The target is a peptidase S24/S26A/S26B/S26C domain-containing protein from Synechococcales.

Target sequence: MPEALPSHAPRTGAAIDLQRLLIPDPARTVLLRVGGDSMVGAGIHHGDLVVVERHPTPRDGQLVVARLADGFTLKRLRRQDQRWLLVAAHPAYPTLALGEGELWGVVTHAIRSFSP

Starting minibinder sequence: SREERERERGRKVTAIVVVPQLTERELATLERRTRGMIERNGFRYSFVGGDYLVIEAPRDSRAFPDVLDRTFEIRREILREQERERERERERER

A model of the two together, with the target as the first chain:
Amino acid sequence: MPEALPSHAPRTGAAIDLQRLLIPDPARTVLLRVGGDSMVGAGIHHGDLVVVERHPTPRDGQLVVARLADGFTLKRLRRQDQRWLLVAAHPAYPTLALGEGELWGVVTHAIRSFSP
Amino acid sequence: SREERERERGRKVTAIVVVPQLTERELATLERRTRGMIERNGFRYSFVGGDYLVIEAPRDSRAFPDVLDRTFEIRREILREQERERERERERER
């Protein structure tokens, strides 16, 4: 009878709960599908999912989702003097000042699916 | 590239709201309380696997961040009511 799964041995200390690992705080987490290529230099491509946590405390160097006049944008946050800048990882995109936008959330993971 | 940016202007934005701690009844409440707001803005939505609310909007929608924030707030309200009901049940058992 080879159909029984060893329910105790594989679960005790061996199993990885991917949702808990990637989304430790579901209440303030949203996944967004990336549109565009402004962050390809950071390894984030069109069609990826990014895990975004609604965080109020910005830190230099974080990948962030900012709310600008025309919607969301994905950028790297940089501190310069007393201002926050939004820096793309692609030469075609200019650096922007956050001052007109809102720091909406911080990206903690990127998830890419490849077709089998 | 300039061509990719132009294509991006016509694309959609998808958000996935994680709802794994809600019962079927609470998911229906979330759906009822969010449906009007989502549809008034021309967005689409679906529930996936009982654990996710997927919202799709035009890329340039200015309302999308606000819709997401309101959806999070409604989910938070449902969770707070769930906790209050547990407290009332414990009091009745005394």
């Amino acid at each position: 009878m080879p159909e029984a799964l060893p329910s105790h041995a594989p679960r005790t200390g061996a199993a990885i709960d991917l949702q808990r690992l990637l989304i430790p705080d579901p209440a303030r987490t949203v996944l967004l599908r990336v549109g565009g290529d402004s962050m390809v230099g950071a390894g984030i491509h069109h069609g990826d999912l990014v895990v975004v946590e609604r965080h109020p405390t910005p830190r230099d160097g974080q990948l962030v989702v900012a709310r600008l006049a025309d919607g969301f944008t994905l950028k790297r946050l940089r501190r310069q003097d007393q201002r926050w800048l939004l820096v793309a990882a692609h030469p075609a995109y200019p650096t922007l000042a956050l001052g007109e936008g809102e720091l909406w959330g911080v990206v903690t993971h990127a998830i890419r699916s490849f077709s089998p | 590239s300039r061509e990719e940016r132009e294509r991006e202007r016509g694309r959609k934005v998808t958000a996935i709201v994680v709802v794994p701690q809600l019962t079927e009844r609470e998911l229906a409440t979330l759906e009822r309380r969010t449906r009007g707001m989502i549809e008034r803005n021309g967005f689409r939505y679906s529930f996936v696997g009982g654990d996710y609310l997927v919202i799709e909007a035009p890329r340039d929608s200015r309302a999308f961040p606000d819709v997401l924030d309101r959806t999070f707030e409604i989910r938070r309200e449902i969770l707070r009511e769930q906790e209050r009901e547990r407290e009332r049940e414990r009091e009745r058992e005394r």

Every structure and effect described here comes from a computational prediction of the complex, and none has been measured.

Is changing the binder's D to L at position 69 harmful or helpful? This third-helix residue forms a salt bridge with target R54 but lies near the like charge of target E102.

Neither, the prediction suggests, so the starting sequence remains the working design. L69 only grazes target R54 and W104. Relief from repulsion may offset the lost salt bridge.

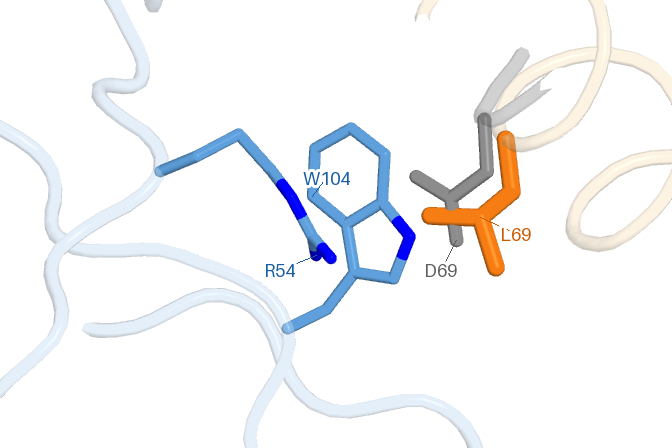
D to L at position 69, with the old side chain gray, the new one orange, and target R54 and W104 blue. The close-ups each come from a single predicted structure, whose polar contacts are dashed; the text counts only contacts that most of the models share.

Should L to A at position 68 be avoided, given that this third-helix leucine rests against target F72 and W104?

Not necessarily; it is predicted to be neutral, and it is not kept. A68 still meets target F72, but the pose shifts. Binder I16 loses its hold on target L31, and binder R59 its hydrogen bond to target G35. New packing against target P26, R28 and G71 may compensate.

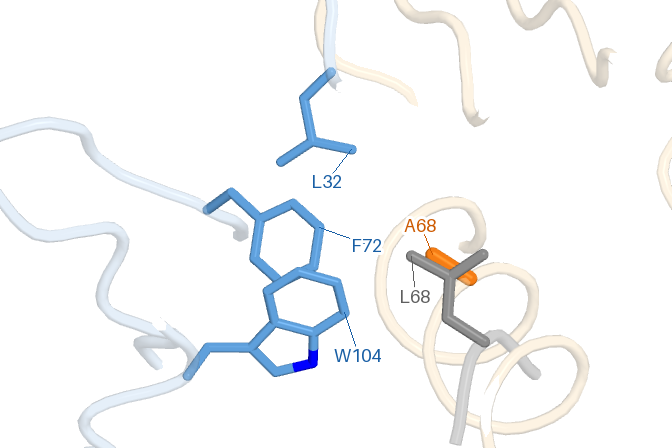
L to A at position 68, beside target L32, F72 and W104.

Is predicted binding lower or higher after S to H at position 1, where the binder's chain begins without any lasting target contact?

Neither; it is essentially the same, and S1 stays. The histidine finds no partner either, which probably explains the result, although binder R59 loses its hydrogen bond to target G35.

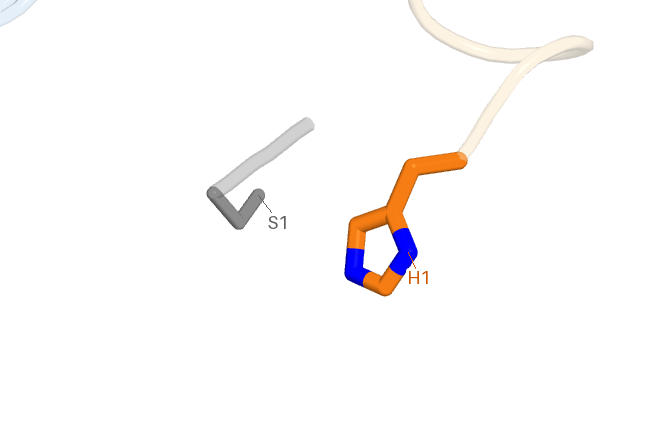
S to H at position 1, with the old binder overlaid on the new pose and no target residue near enough to draw.

I need a binder at least as good as the working design. Does D to L at position 51, a third-strand site with no consistent target contact, clear that bar?

Yes, it matches it in the prediction, though a tie leaves the working design unchanged. L51 also fails to engage the target, so its hydrophobic side chain seems to add nothing.

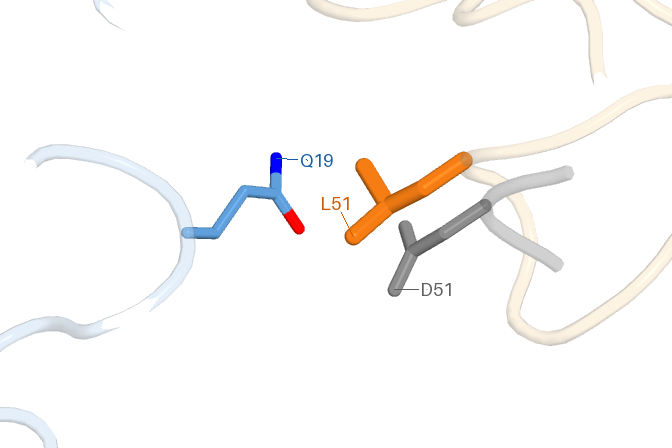
D to L at position 51, shown with target Q19.

Are R to H at position 5 and E to H at position 8 harmful or helpful together? Both sit in the binder's first helix, where R5 has no regular target partner and E8 brushes target Y93.

Neither, going by the prediction, and the pair is set aside. The histidines make no sustained target contact, suggesting that these sites contribute little.

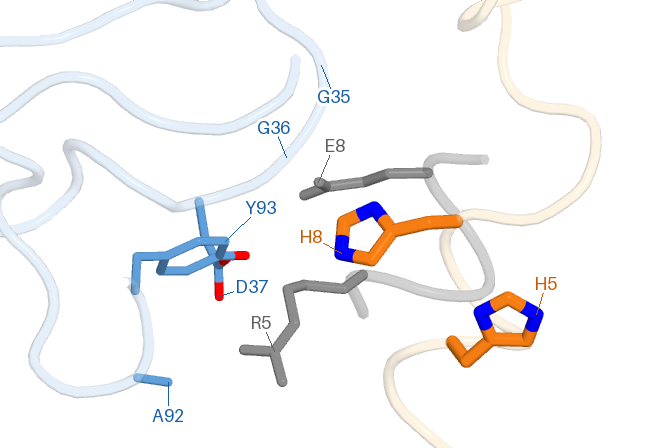
R to H at position 5 and E to H at position 8, with target G35, G36, D37, A92 and Y93.

Should combining A to G at position 15 with L to H at position 68 be avoided? Binder A15, in the first strand, lightly touches target V30, L31 and L32, while L68 leans on target F72 and W104.

Yes, predicted binding drops sharply, and both edits are discarded. The variant cannot be placed reliably on the target, so its contacts are unknown. Glycine may loosen the strand, and polar histidine may suit the aromatic patch less well than leucine or alanine, but neither edit can be blamed alone.

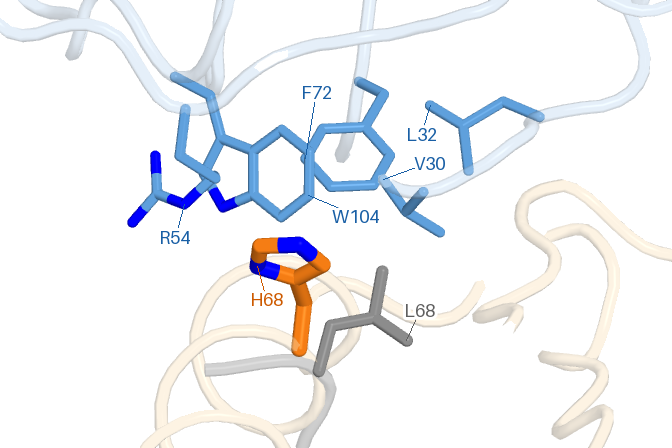
L to H at position 68, overlaid on the earlier pose, with target V30, L32, R54, F72 and W104.

Is modelled binding lower or higher after I to Y at position 16? This first-strand isoleucine shares a backbone hydrogen bond with target L31 and nestles against target L31 and L49.

Neither; it is about the same, and I16 stays. Y16 keeps only a faint contact with target L31. The contacts do not explain why that loss costs so little.

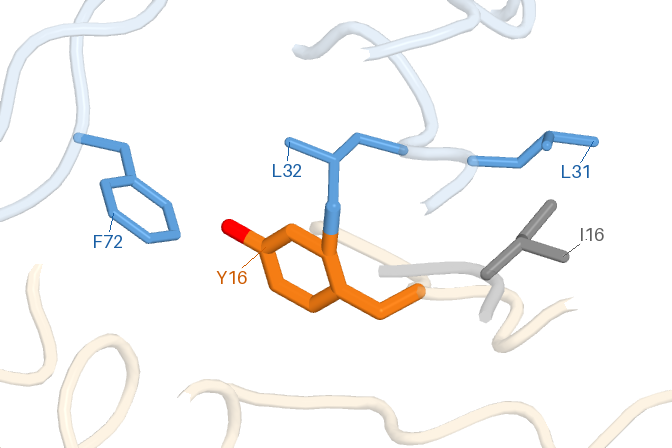
I to Y at position 16, with the old binder overlaid on the new pose, near target L31, L32 and F72.

Does a variant with A to L at position 15 and V to Y at position 18 at least equal the working design? In the first strand, A15 skims target V30, L31 and L32, and V18 skims target Q19, I23, P26, T29 and L31.

No, it is predicted to fall short and is dropped. No dependable binding arrangement emerges. Larger side chains may crowd the strand where it pairs with the target, though either edit could be responsible.

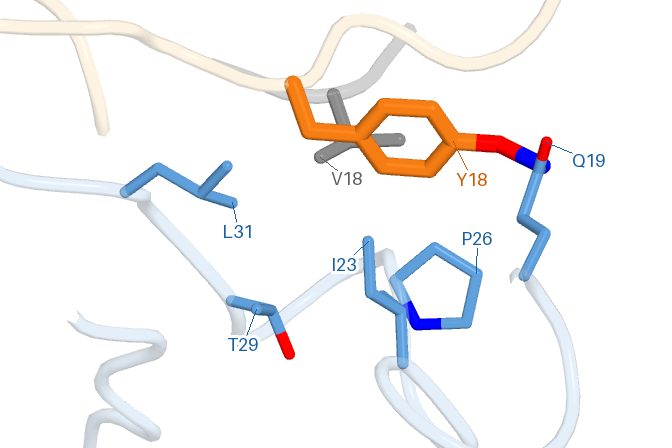
V to Y at position 18, among target Q19, I23, P26, T29 and L31.

Is R to F at position 75 harmful or helpful? The arginine, in the binder's third helix, makes only glancing contact with target P26 and A27.

Very helpful, according to the prediction, and this variant becomes the working design. F75 settles against both residues, whose small nonpolar side chains probably suit an aromatic ring better than a charged group. Binder V18 and P20 gain packing against target Q19, and binder L68 against target V30. Meanwhile, binder R59 lets go of target G35, and binder F72 of target R54.

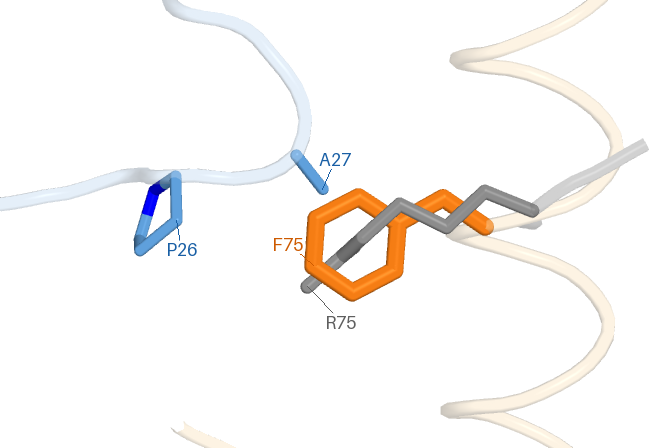
R to F at position 75, beside target P26 and A27.

Should P to A at position 20 together with F to L at position 72 be avoided? The loop proline lies against target Q19 and P26, and the third-helix phenylalanine covers target A27, R28, T29, V30 and W104.

No, the pair boosts predicted binding and is carried forward. A20 just reaches target Q19, while L72 retains target A27, R28 and V30. Binder Q21 now meets target P26, and binder D69 presses against target W104. Smaller residues may let their neighbours fit more closely, but the credit cannot be divided between the edits.

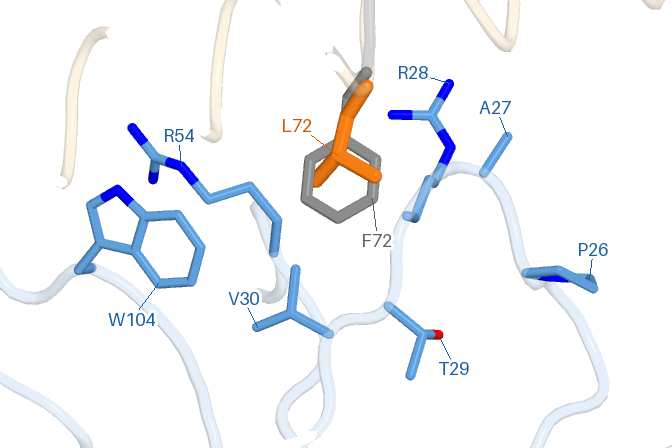
F to L at position 72, with target P26 through V30, R54 and W104.

Is expected binding lower or higher after L to K at position 79, a third-helix site that grazes target A27?

Neither; it is essentially unchanged, and L79 stays. Lysine makes similarly slight contact, while binder Q21 slips off target P26. The site is probably peripheral enough to tolerate a charge.

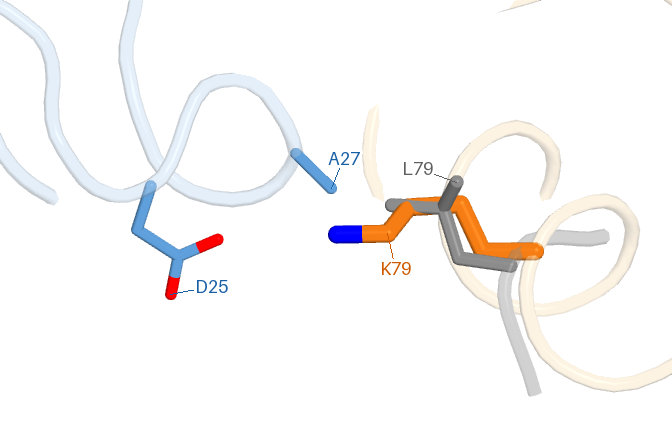
L to K at position 79, near target D25 and A27.

I want to give up nothing against the working design. Does D to H at position 60, where a binder loop brushes target D70, meet that standard?

Yes, it draws level in the prediction, but is not adopted. H60 touches target D70 just as lightly, so any repulsion between the two aspartates is probably small.

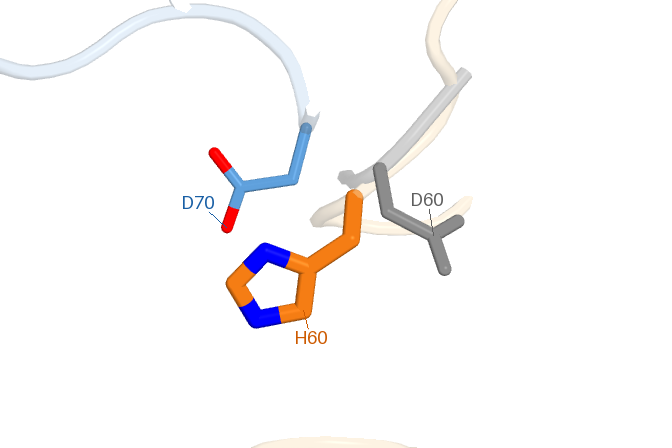
D to H at position 60, beside target D70.

Is L to M at position 79 harmful or helpful, given the leucine's marginal contact with target A27?

Neither, as computed, and L79 again stays. M79 has no persistent target contact, and binder R62 loses its hydrogen bond to the backbone of target A69. With leucine, lysine and methionine ranking alike, this position appears undemanding.

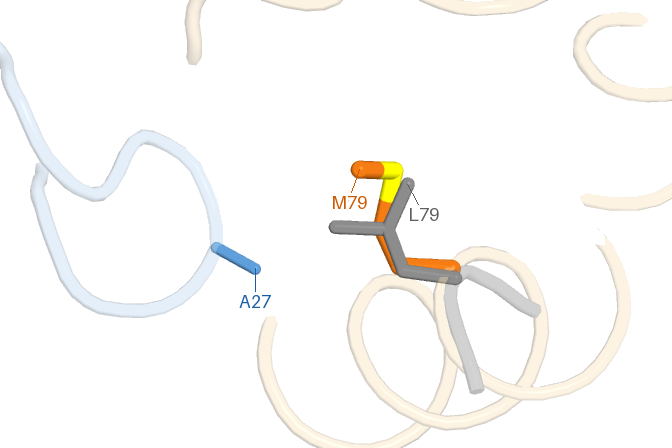
L to M at position 79, shown with target A27.

Should F to V at position 75 with R to L at position 76 be avoided? Binder F75 lies against target P26 and A27. Its helix neighbour R76 contacts target A27 and hydrogen-bonds to that residue's backbone, close to the like charge of target R28.

Yes, predicted binding drops, and neither edit is kept. Both new side chains pack only against target A27. Binder R62 also loses its bond to target A69, and binder L72 its contact with target R28. Losing the ring and hydrogen bonds plausibly outweighs any relief from repulsion, though the two edits are not separated.

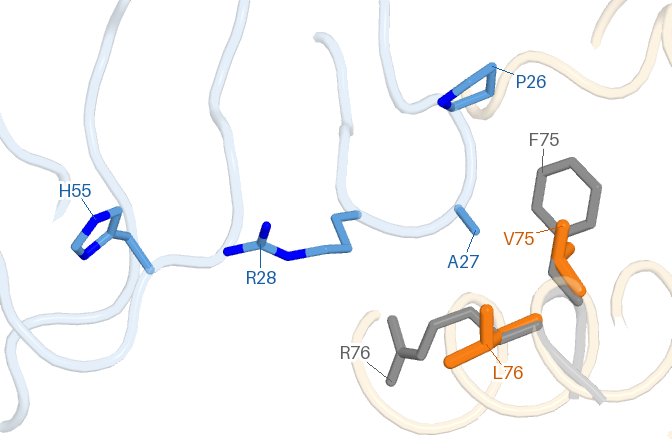
F to V at position 75 and R to L at position 76, with target P26, A27, R28 and H55.

Is predicted binding lower or higher after A to N at position 20, where the loop alanine scarcely reaches target Q19?

Higher, and the edit joins the working design. N20 forms a hydrogen bond with target Q19. The likely reason is that its amide can donate and accept hydrogen bonds, which alanine's methyl group cannot.

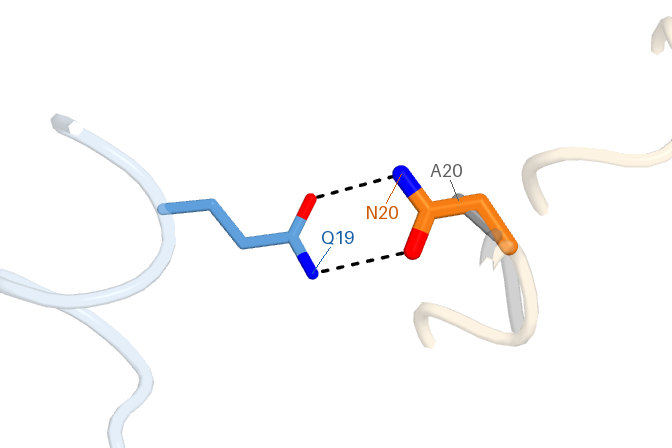
A to N at position 20, beside target Q19.

Does R to K at position 11, a loop site in slight contact with target H46, give a binder at least as good as the working design?

Yes, it is predicted to match it, and R11 stays. K11 has no stable target contact, and binder Q21 loses its packing against target P26. Neither contact seems decisive.

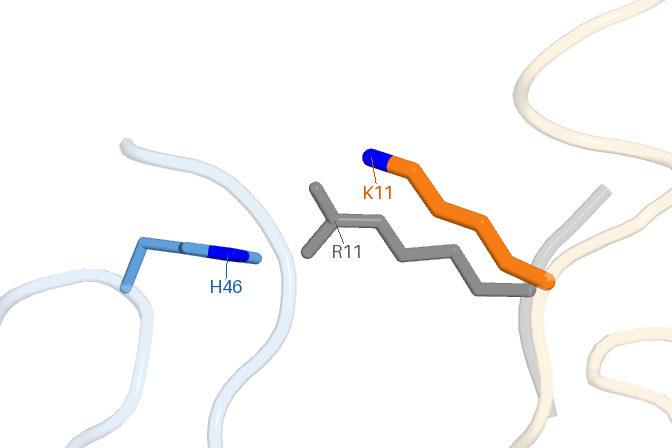
R to K at position 11, shown with target H46.

The best design overall carries R to F at position 75, F to L at position 72 and, by way of alanine, P to N at position 20. Its predicted binding is far better than that of the starting design.

Final sequence: SREERERERGRKVTAIVVVNQLTERELATLERRTRGMIERNGFRYSFVGGDYLVIEAPRDSRAFPDVLDRTLEIFREILREQERERERERERER

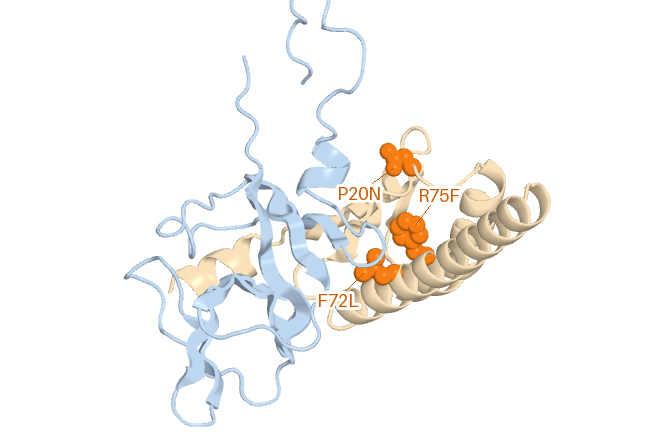
The final complex, with the target pale blue, the binder pale orange and side chains that differ from the start as orange spheres.

The predictions favor a binder that offers this target both a strand and a helix. In the strand, binder T14 and I16 pair through their backbones with target R33 and L31. In the helix, nonpolar F64, P65 and L68 cover target F72, with L68 also reaching target W104. Acidic binder D66 and D69 form salt bridges with target R67 and R54. Some of these side chains are flexible choices, since Y16, A68 and L69 are each tolerated alone.

The clearest preferences are an aromatic ring at position 75 against target P26 and A27, and a hydrogen-bonding amide at position 20 facing target Q19. Leucine fits at position 72, and arginine at 76 bonds to the backbone of target A27, though both are tested only in paired edits. Binder positions 1, 5, 8, 11, 51, 60 and 79 appear indifferent to the edits tried. The predictions disfavor three combinations: glycine at 15 with histidine at 68, leucine at 15 with tyrosine at 18, and valine at 75 with leucine at 76.